Antibody variants against a Bacteroidales ArsR family regulator

The site on this ArsR family transcriptional regulator from Bacteroidales posed a problem of mixed chemistry. Its largely helical surface placed hydrophobic side chains among acidic and basic ones, so a binder had to cover the former while accommodating charges that are costly to take out of water.

Target sequence: MDVNYKIIDTRRIMDYISSCPEAVLVEDIIRHSGADKLRVYPALFELEQSGWLEVTEREELGAPMMVRQQR

Starting antibody Fv: VH: QVQLVQSGAEVKKPGASVKVSCKGSGYTFTSHNMHWVRQAPGQRLEWIGEIYPAIGNTKYNQKFKGRVTLTVDISASTAYMELSSLRSEDTAVYYCARGNDELLFSFDIWGQGTLVTVSS VL: DVVMTQSPLSLPVTPGEPASISCRSSQSLYLFEGIILLNWYLQKPGQSPQLLIYGASNRASGVPDRFSGSGSGTDFTLKISRVEAEDVGVYYCMQSVRSPFTFGQGTKVEIK

The two are predicted to dock like this:
Amino acid sequence: MDVNYKIIDTRRIMDYISSCPEAVLVEDIIRHSGADKLRVYPALFELEQSGWLEVTEREELGAPMMVRQQR
Amino acid sequence: QVQLVQSGAEVKKPGASVKVSCKGSGYTFTSHNMHWVRQAPGQRLEWIGEIYPAIGNTKYNQKFKGRVTLTVDISASTAYMELSSLRSEDTAVYYCARGNDELLFSFDIWGQGTLVTVSS
Amino acid sequence: DVVMTQSPLSLPVTPGEPASISCRSSQSLYLFEGIILLNWYLQKPGQSPQLLIYGASNRASGVPDRFSGSGSGTDFTLKISRVEAEDVGVYYCMQSVRSPFTFGQGTKVEIK
């Protein structure tokens, strides 16, 4: 049950990122992916660690600002 | 119970287009994405793309760039794949397949396949 | 694209004996938390593919327990502990971690 929500939100984030040919703002992922906003940063961290996405721009404290699917 | 039933075989000339239908039954059509996969004679399975019926979002294999269009008719519980500018190498069996995110993005139900033959 | 490579491509077997099929990916299929996006399908003669294994090791509903999957990272194995006549067909691995989703070449299992 709880595993299903994490997988579903992760799919929503992946689908949003992959639908865009260019890097996307994390703020746009929060607004438009349909994923729970509290799951976005954790999911992006996990997807970066797995090599699924790359962070193309970061805020000064290191949080991802723009991402794209790693090529 | 859960079924995907596809339209019948097609014979086309090079340069034409084909539109294959896939009707889903036994489940809520908008709760799963639909994938399209083809298999040319003696070749491996090849993913064409996917569509989420609820919102119409699509993803396509860039190999088919500009030639494939995936659509749905929610009221008819039917997905469509249109492939244009057909070439002889597009001769294949075309499958629709239901995606299941809870089964880790696998394809859990497949249509019976539609043979498309492209010949001069 | 992620390249999926199966071996062997042809696997004649004696009924009752075990069978093993290898699948290697050109990139890791790991997503997170032990989730691996590697699936196995069987296409019996004259039929559509059917899902056997998802997430590298989970049997789909109705799949006999003589089928098992294993592996991680880039190396995966499908095993049939005792091959039966109904198991003949072509086995495909597929990755669903990166677009486009890609399949292995297929392994044809047949009775010798």
């Amino acid at each position: 049950m709880d595993v299903n929500y994490k997988i579903i939100d992760t799919r929503r984030i992946m689908d949003y990122i992959s639908s865009c040919p260019e890097a996307v703002l994390v703020e746009d992922i929060i607004r438009h992916s349909g994923a729970d906003k509290l799951r976005v940063y954790p999911a992006l961290f996990e997807l970066e660690q797995s090599g699924w996405l790359e962070v193309t721009e970061r805020e000064e404290l290191g949080a991802p600002m723009m991402v794209r699917q790693q090529r | 119970q859960v079924q995907l039933v596809q339209s019948g075989a097609e014979v086309k000339k090079p340069g034409a287009s084909v539109k294959v239908s896939c009707k889903g039954s036994g489940y809520t059509f908008t709760s799963h994405n639909m994938h399209w996969v083809r298999q040319a004679p003696g070749q491996r399975l090849e993913w064409i793309g996917e569509i989420y019926p609820a919102i119409g979002n699509t993803k396509y294999n860039q190999k088919f760039k500009g030639r494939v269009t995936l659509t749905v008719d929610i009221s008819a519980s039917t997905a469509y794949m249109e492939l244009s500018s057909l070439r002889s190498e597009d001769t294949a069996v075309y499958y629709c397949a239901r995606g299941n995110d809870e089964l880790l993005f696998s394809f859990d139900i497949w249509g019976q396949g539609t043979l498309v033959t492209v010949s001069s | 694209d992620v390249v999926m490579t199966q071996s062997p491509l042809s696997l004649p077997v004696t009924p009752g004996e075990p069978a093993s099929i290898s699948c290697r990916s050109s990139q890791s299929l790991y997503l997170f938390e032990g989730i691996i996006l590697l699936n196995w399908y069987l296409q019996k003669p004259g039929q559509s593919p059917q899902l056997l294994i998802y997430g590298a090791s989970n049997r789909a509903s109705g799949v006999p327990d003589r089928f098992s999957g294993s592996g991680s990272g880039t190396d995966f194995t499908l095993k049939i502990s005792r091959v039966e006549a109904e198991d003949v067909g072509v086995y495909y691995c597929m990755q669903s971690v990166r677009s486009p989703f890609t399949f292995g070449q297929g392994t044809k299992v047949e009775i010798k």

All structures were computed, and every outcome reflected how a prediction model judged the variant's interface, with nothing measured. Antibody residues carry H: for heavy or L: for light, target residues have no prefix, and numbering is sequential along each chain.

Trial 1 put alanine in place of H:Leu104 and arginine in place of L:Tyr30, and ranked lower than the parent sequence, meaning the best design so far. The leucine had rested against Ile7 and the tyrosine against Ser50. The variant could not be placed reliably, so lost packing was only a possible cause.

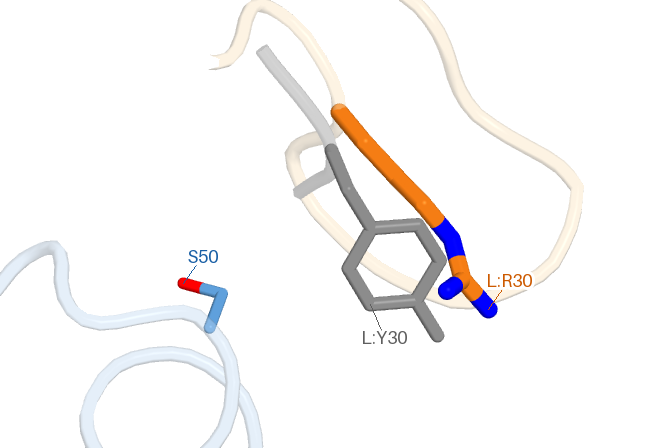
Arginine in place of L:Tyr30 near Ser50, with the old side chain gray, the new one orange and the target blue. Only one of the repeated predictions is pictured each time, with dashes for its possible hydrogen bonds; the text counts only contacts that most of the models share.

Trial 2, with aspartate in place of L:Tyr30 and asparagine in place of L:Leu31, came out behind in the prediction. The leucine had covered Met14 and Leu47 and made a backbone hydrogen bond to Ser50. No dependable pose emerged, but polar replacements plausibly suited that hydrophobic patch poorly.

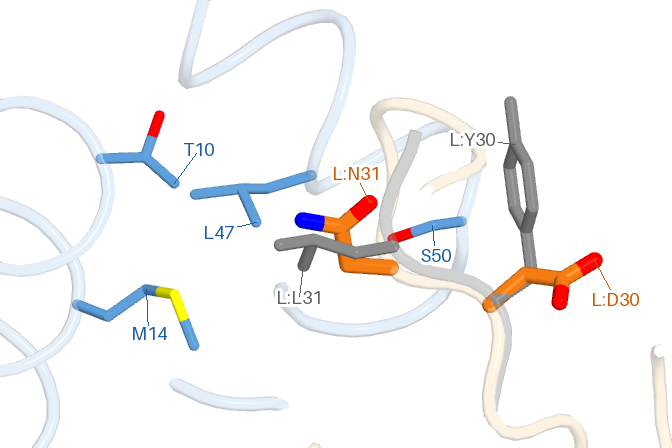
The replacements L:Asp30 and L:Asn31, laid onto the earlier pose, with Met14, Leu47 and Ser50.

In trial 3, arginine in place of H:Glu102 and leucine in place of H:Phe105 left the ranking about level. The arginine reached Asn4, whereas the glutamate had lacked a steady partner. The leucine kept the ring's contact with Arg11 but lost Ile7 and Met14. Neither replacement was retained.

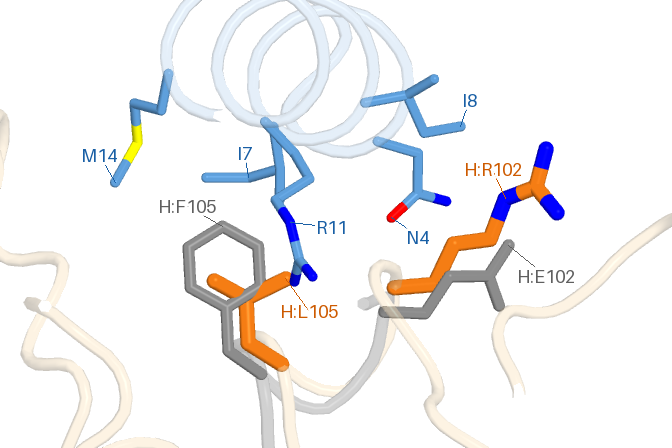
The replacements H:Arg102 and H:Leu105 with Asn4, Ile7, Arg11 and Met14.

Trial 4 used alanine in place of both L:Tyr30 and L:Val97, ranked about the same, and was set aside. L:Ala30 only grazed Ser50, while the backbone hydrogen bond from position L:97 to Trp52 survived. Neither original side chain appeared essential.

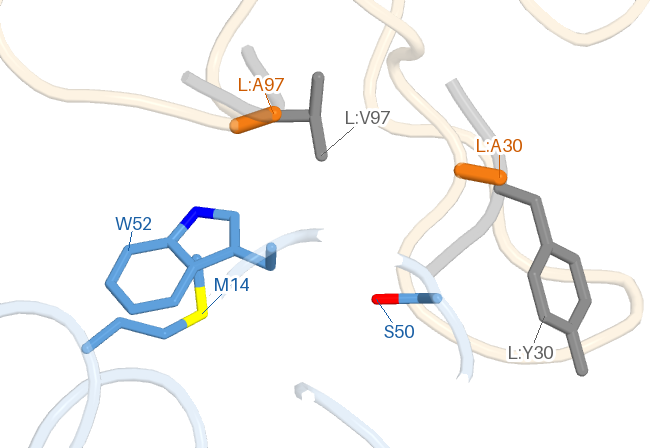
The replacements L:Ala30 and L:Ala97 with Met14, Ser50 and Trp52.

Asparagine in place of L:Phe32 ranked lower in trial 5. The ring had lain against Lys6, Ile7, Thr10 and Glu46. A small amide probably could not cover that surface, although the variant's pose was uncertain.

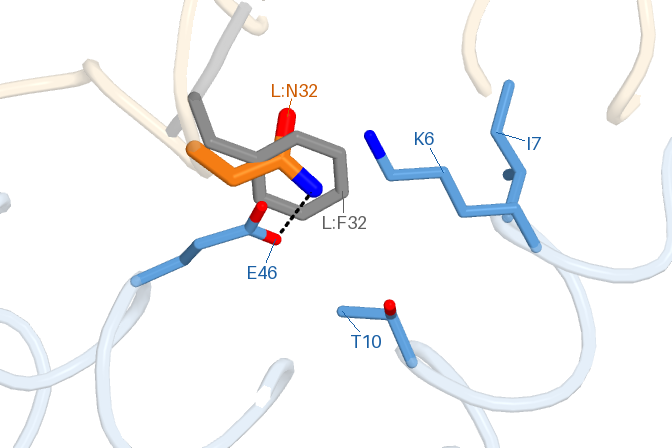
The replacement L:Asn32 with Lys6, Ile7, Thr10 and Glu46.

Trial 6 put alanine in place of H:Asp101 and glycine in place of H:Phe105, came out far ahead in the prediction, and became the parent sequence. The alanine packed against Arg11 where the aspartate had formed a salt bridge, and the glycine scarcely reached that arginine. The pose shifted, bringing H:Tyr52 and H:Ile55 onto Tyr16 and letting H:Asn57 hydrogen bond to Ser19. Salt bridges from H:Glu50 to Arg11 and H:Lys59 to Asp15 disappeared, as did the backbone bond from L:Leu31 to Ser50. A less bulky heavy-chain loop may have allowed a better overall fit, but neither replacement could be credited alone.

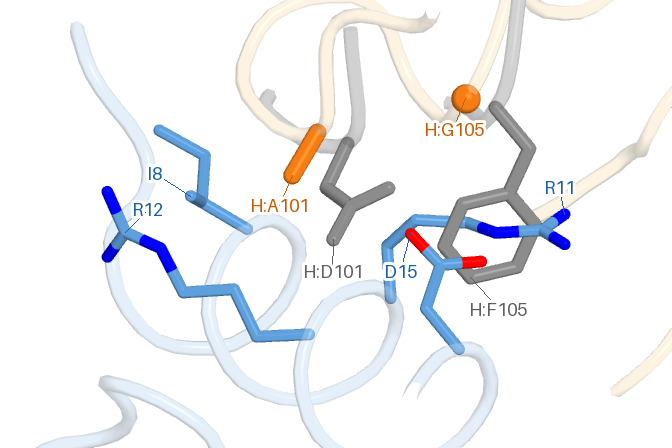
The replacements H:Ala101 and H:Gly105 with Ile8, Arg11, Arg12 and Asp15, the old binder laid onto the new pose.

With serine in place of H:Ala101 and tyrosine in place of L:Leu31, trial 7 ranked far lower. The alanine had touched Arg11, and the leucine had sat against Met14 and Trp52. Crowding by the tyrosine was conceivable, but no trustworthy pose showed it.

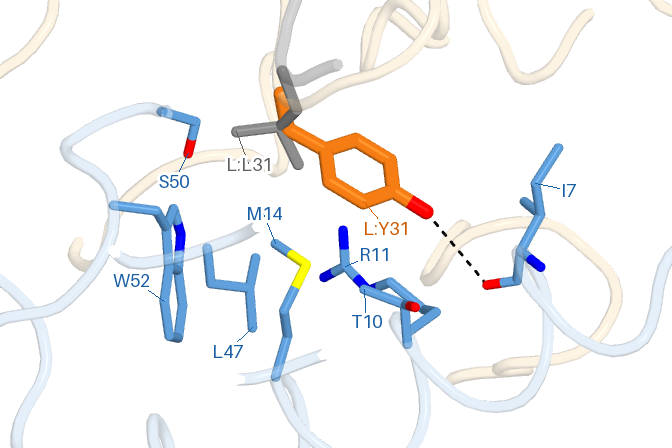
The replacement L:Tyr31 with nearby residues including Met14, Leu47, Ser50 and Trp52.

Trial 8 combined serine in place of H:Tyr52 with glutamine in place of H:Gly105 and fell far behind in the prediction. The serine lost the tyrosine's packing against Tyr16 and its hydrogen bond to the His32 backbone. The glutamine met Arg11, but H:Asn57 left Ser19, L:Ile35 left Thr10 and L:Leu37 left Met14, suggesting disruption across both chains.

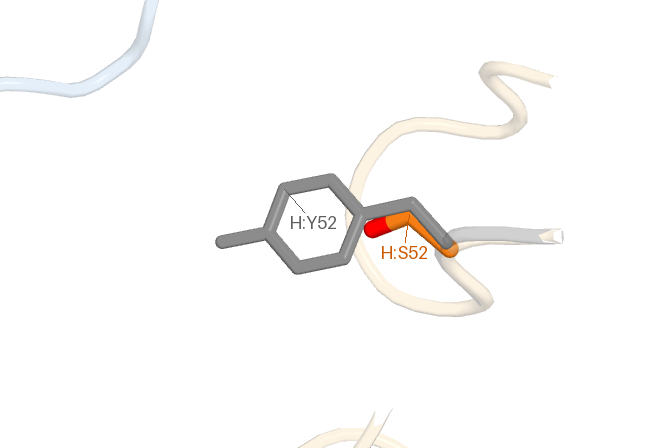
The replacement H:Ser52, with the old binder laid onto the new pose and no target residue near enough to draw.

Isoleucine in place of L:Phe32 and asparagine in place of L:Arg98 made little difference in trial 9, and the parent sequence stood. The isoleucine kept Glu46 but lost Thr10 and Leu47, the latter picked up by L:Leu31. The asparagine hydrogen bonded to Gln69 instead of the Gly51 and Gln70 backbones. These exchanges may have balanced out.

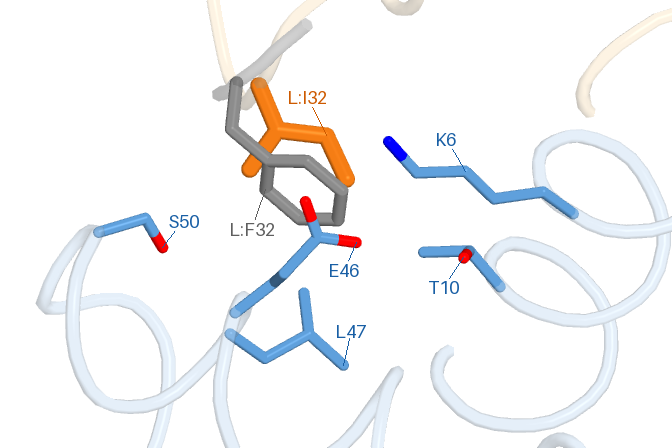
The replacement L:Ile32 with Thr10, Glu46 and Leu47.

Trial 10, carrying phenylalanine in place of H:Glu102 and aspartate in place of H:Leu104, ranked far lower. The original residues had packed against Ile8 and Ile7, respectively, and the variant had no reliable placement.

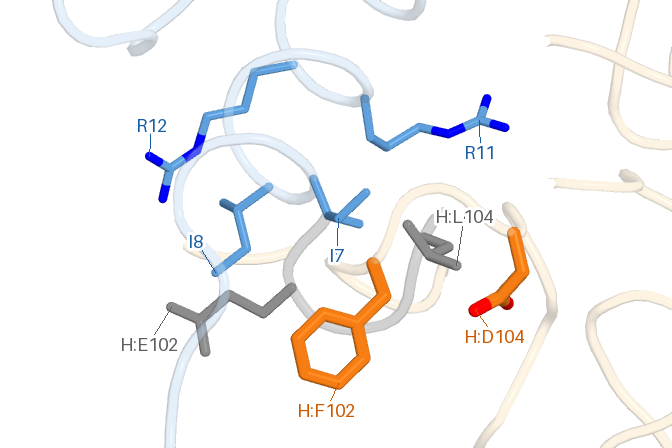
The replacements H:Phe102 and H:Asp104 with Ile7, Ile8, Arg11 and Arg12.

Trial 11 tested phenylalanine in place of H:Glu102 alone and ranked lower. The ring added Val3 and Tyr5 to the Ile8 contact, and L:Leu31 gained Leu47, but H:Tyr52 came off Tyr16. This milder decline suggested that aspartate beside hydrophobic Ile7 had added to the loss in trial 10.

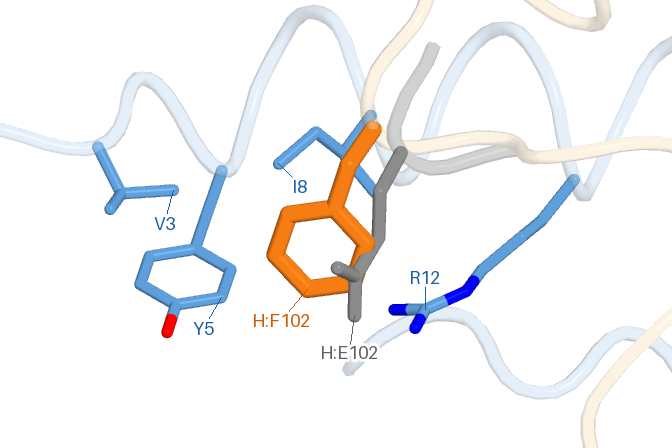
The replacement H:Phe102 with Val3, Tyr5, Ile8 and Arg12.

Methionine in place of L:Ile35 ranked far higher in trial 12 and entered the parent sequence. It kept the contacts with Ile7 and Thr10 and extended to Arg11. H:Leu104 gained a backbone hydrogen bond to Arg11 and L:Leu31 met Ser50, while L:Phe32 left Leu47. The longer, unbranched side chain probably fitted better along this helix.

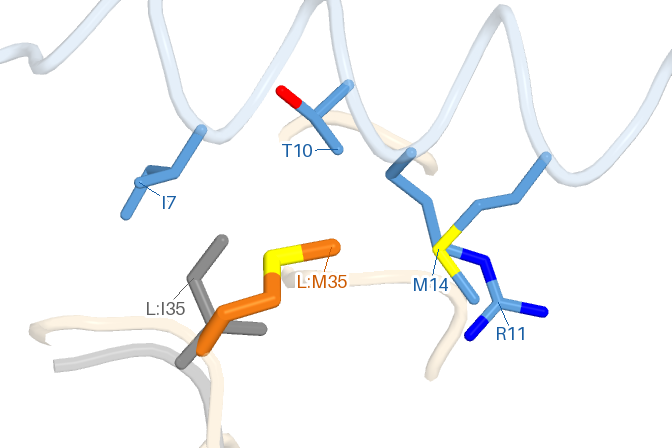
The replacement L:Met35 with Ile7, Thr10, Arg11 and Met14.

In trial 13, tryptophan in place of H:Glu102 and glycine in place of L:Glu33 came out behind in the prediction. The tryptophan spread over Val3, Tyr5 and Ile8 but gave up the salt bridge that H:Glu102 by then made with Arg12. The backbone bond from H:Leu104 to Arg11 also went. Position L:33 only brushed Ile7 either way, so the aromatic replacement seemed the likelier cause, echoing trial 11.

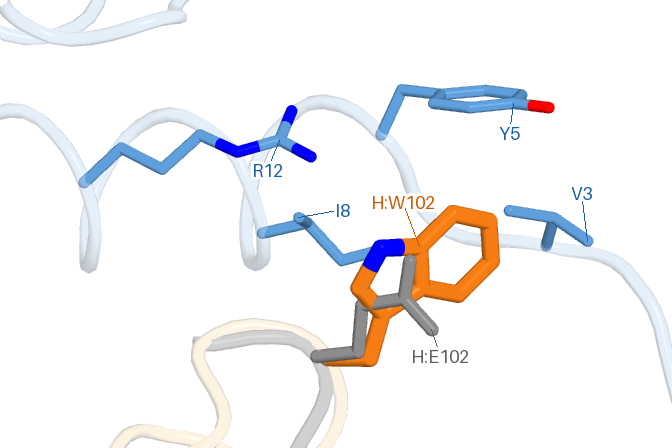
The replacement H:Trp102 with Val3, Tyr5, Ile8 and Arg12.

Trial 14 put aspartate in place of H:Leu104 and phenylalanine in place of L:Val97, and ranked far lower. Both kept their backbone hydrogen bonds, and the ring added packing against Trp52, but the aspartate lost Ile7. H:Ile55 also left Tyr16 and H:Asn57 left Ser19. Gains elsewhere, including a salt bridge from H:Lys59 to Asp15, apparently did not compensate.

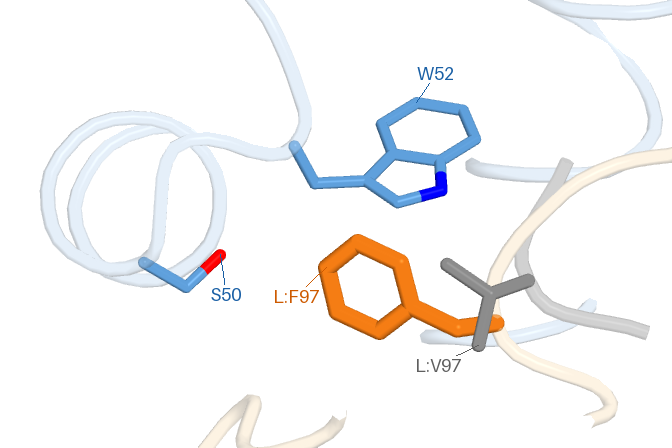
The replacement L:Phe97 with Ser50 and Trp52.

Aspartate in place of H:Glu102 and lysine in place of L:Leu37 left trial 15 far behind in the prediction. The glutamate had reached Ile8 and Arg12, and the leucine had touched Met14. With the new pose unresolved, either a shortened acid or a charge beside methionine could have been responsible.

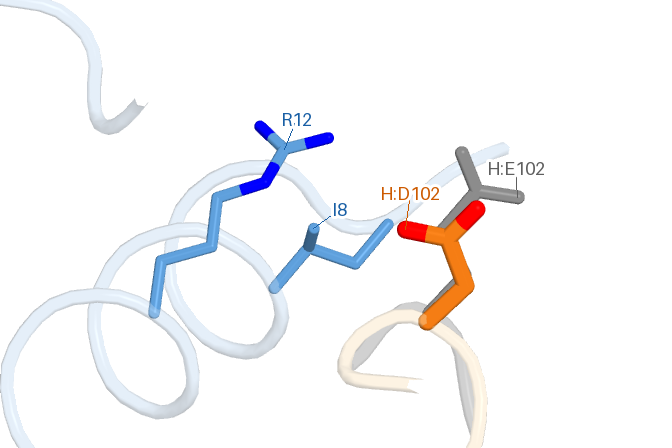
The replacement H:Asp102 with Ile8 and Arg12.

Trial 16, with leucine in place of H:Asn57 and serine in place of L:Met35, ranked far lower. The leucine lay against Tyr16 and Ser19 but could not reproduce the asparagine's hydrogen bond. The serine held none of the methionine's contacts, and the salt bridge from H:Glu102 to Arg12 was lost. Both replacements could have contributed.

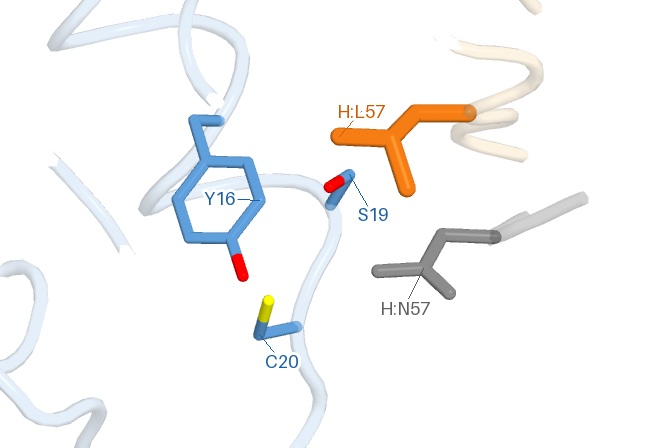
The replacement H:Leu57 with Tyr16, Ser19 and Cys20.

In trial 17, glutamate in place of both L:Leu37 and L:Ser96 came out far behind in the prediction. L:Glu37 traded packing against Met14 for a salt bridge with Arg11, while L:Glu96 lost the serine's backbone and side-chain hydrogen bonds to that arginine. The new pairing probably did not repay those losses and the cost of burying charge.

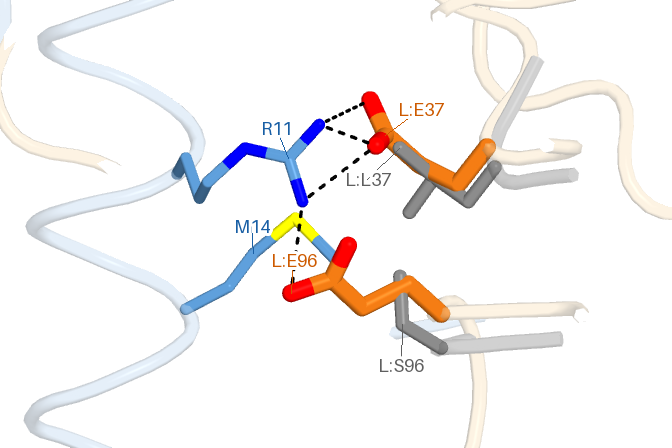
The replacements L:Glu37 and L:Glu96 with Arg11 and Met14.

Trial 18 put serine in place of H:Gly105 and arginine in place of L:Ser99, ranked higher, and was kept. Where glycine had made little contact, H:Ser105 hydrogen bonded to Arg11 and Asp15. L:Ser99 had lacked a steady partner, whereas the arginine formed a salt bridge with Asp15 and a hydrogen bond to Ser18. Together these seemed to outweigh its closeness to positively charged Arg11 and the loss of the H:Leu104 backbone bond.

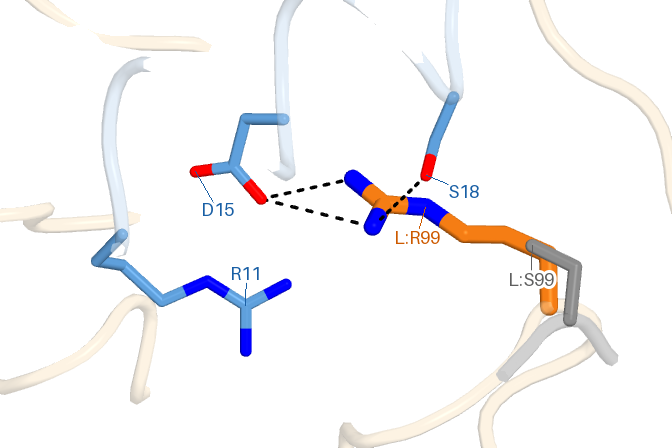
The replacement L:Arg99 with Arg11, Asp15 and Ser18.

The design from trial 18 was the best overall. Carrying H:Ala101, H:Ser105, L:Met35 and L:Arg99, it ranked far higher than the start and had a confidently predicted interface.

Final sequence: VH: QVQLVQSGAEVKKPGASVKVSCKGSGYTFTSHNMHWVRQAPGQRLEWIGEIYPAIGNTKYNQKFKGRVTLTVDISASTAYMELSSLRSEDTAVYYCARGNAELLSSFDIWGQGTLVTVSS VL: DVVMTQSPLSLPVTPGEPASISCRSSQSLYLFEGMILLNWYLQKPGQSPQLLIYGASNRASGVPDRFSGSGSGTDFTLKISRVEAEDVGVYYCMQSVRRPFTFGQGTKVEIK

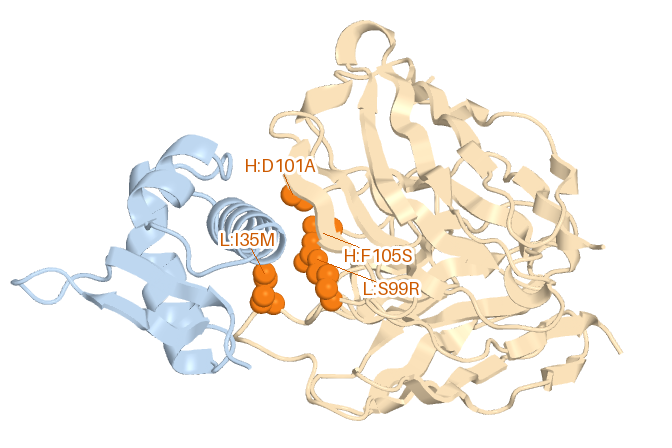
The final complex, with the target pale blue, the binder pale orange and side chains differing from the start as orange spheres.

The predictions favored hydrophobic cover around a polar center. The cover came from H:Leu104 on Ile7, L:Leu31 and L:Leu37 on Met14, phenylalanine or isoleucine at L:32, and L:Met35 along Thr10 and Arg11, the only improvement isolated to one replacement. At the center, they favored small neutral residues at H:101 and H:105 together, hydrogen bonds from H:Ser105 and L:Ser96 to Arg11, and L:Arg99 paired with Asp15. H:Tyr52 and H:Ile55 on Tyr16, H:Asn57 on Ser19 and H:Glu102 by Arg12 held the flanks, along with backbone-mediated bonds from L:Val97 to Trp52 and L:Arg98 to Gln70.

They disfavored aromatic residues at H:102, asparagine at L:32 and, in paired replacements, charges at H:104 or L:37 and departures from leucine at L:31. Neither a larger side chain nor an added salt bridge was enough in itself to improve predicted binding.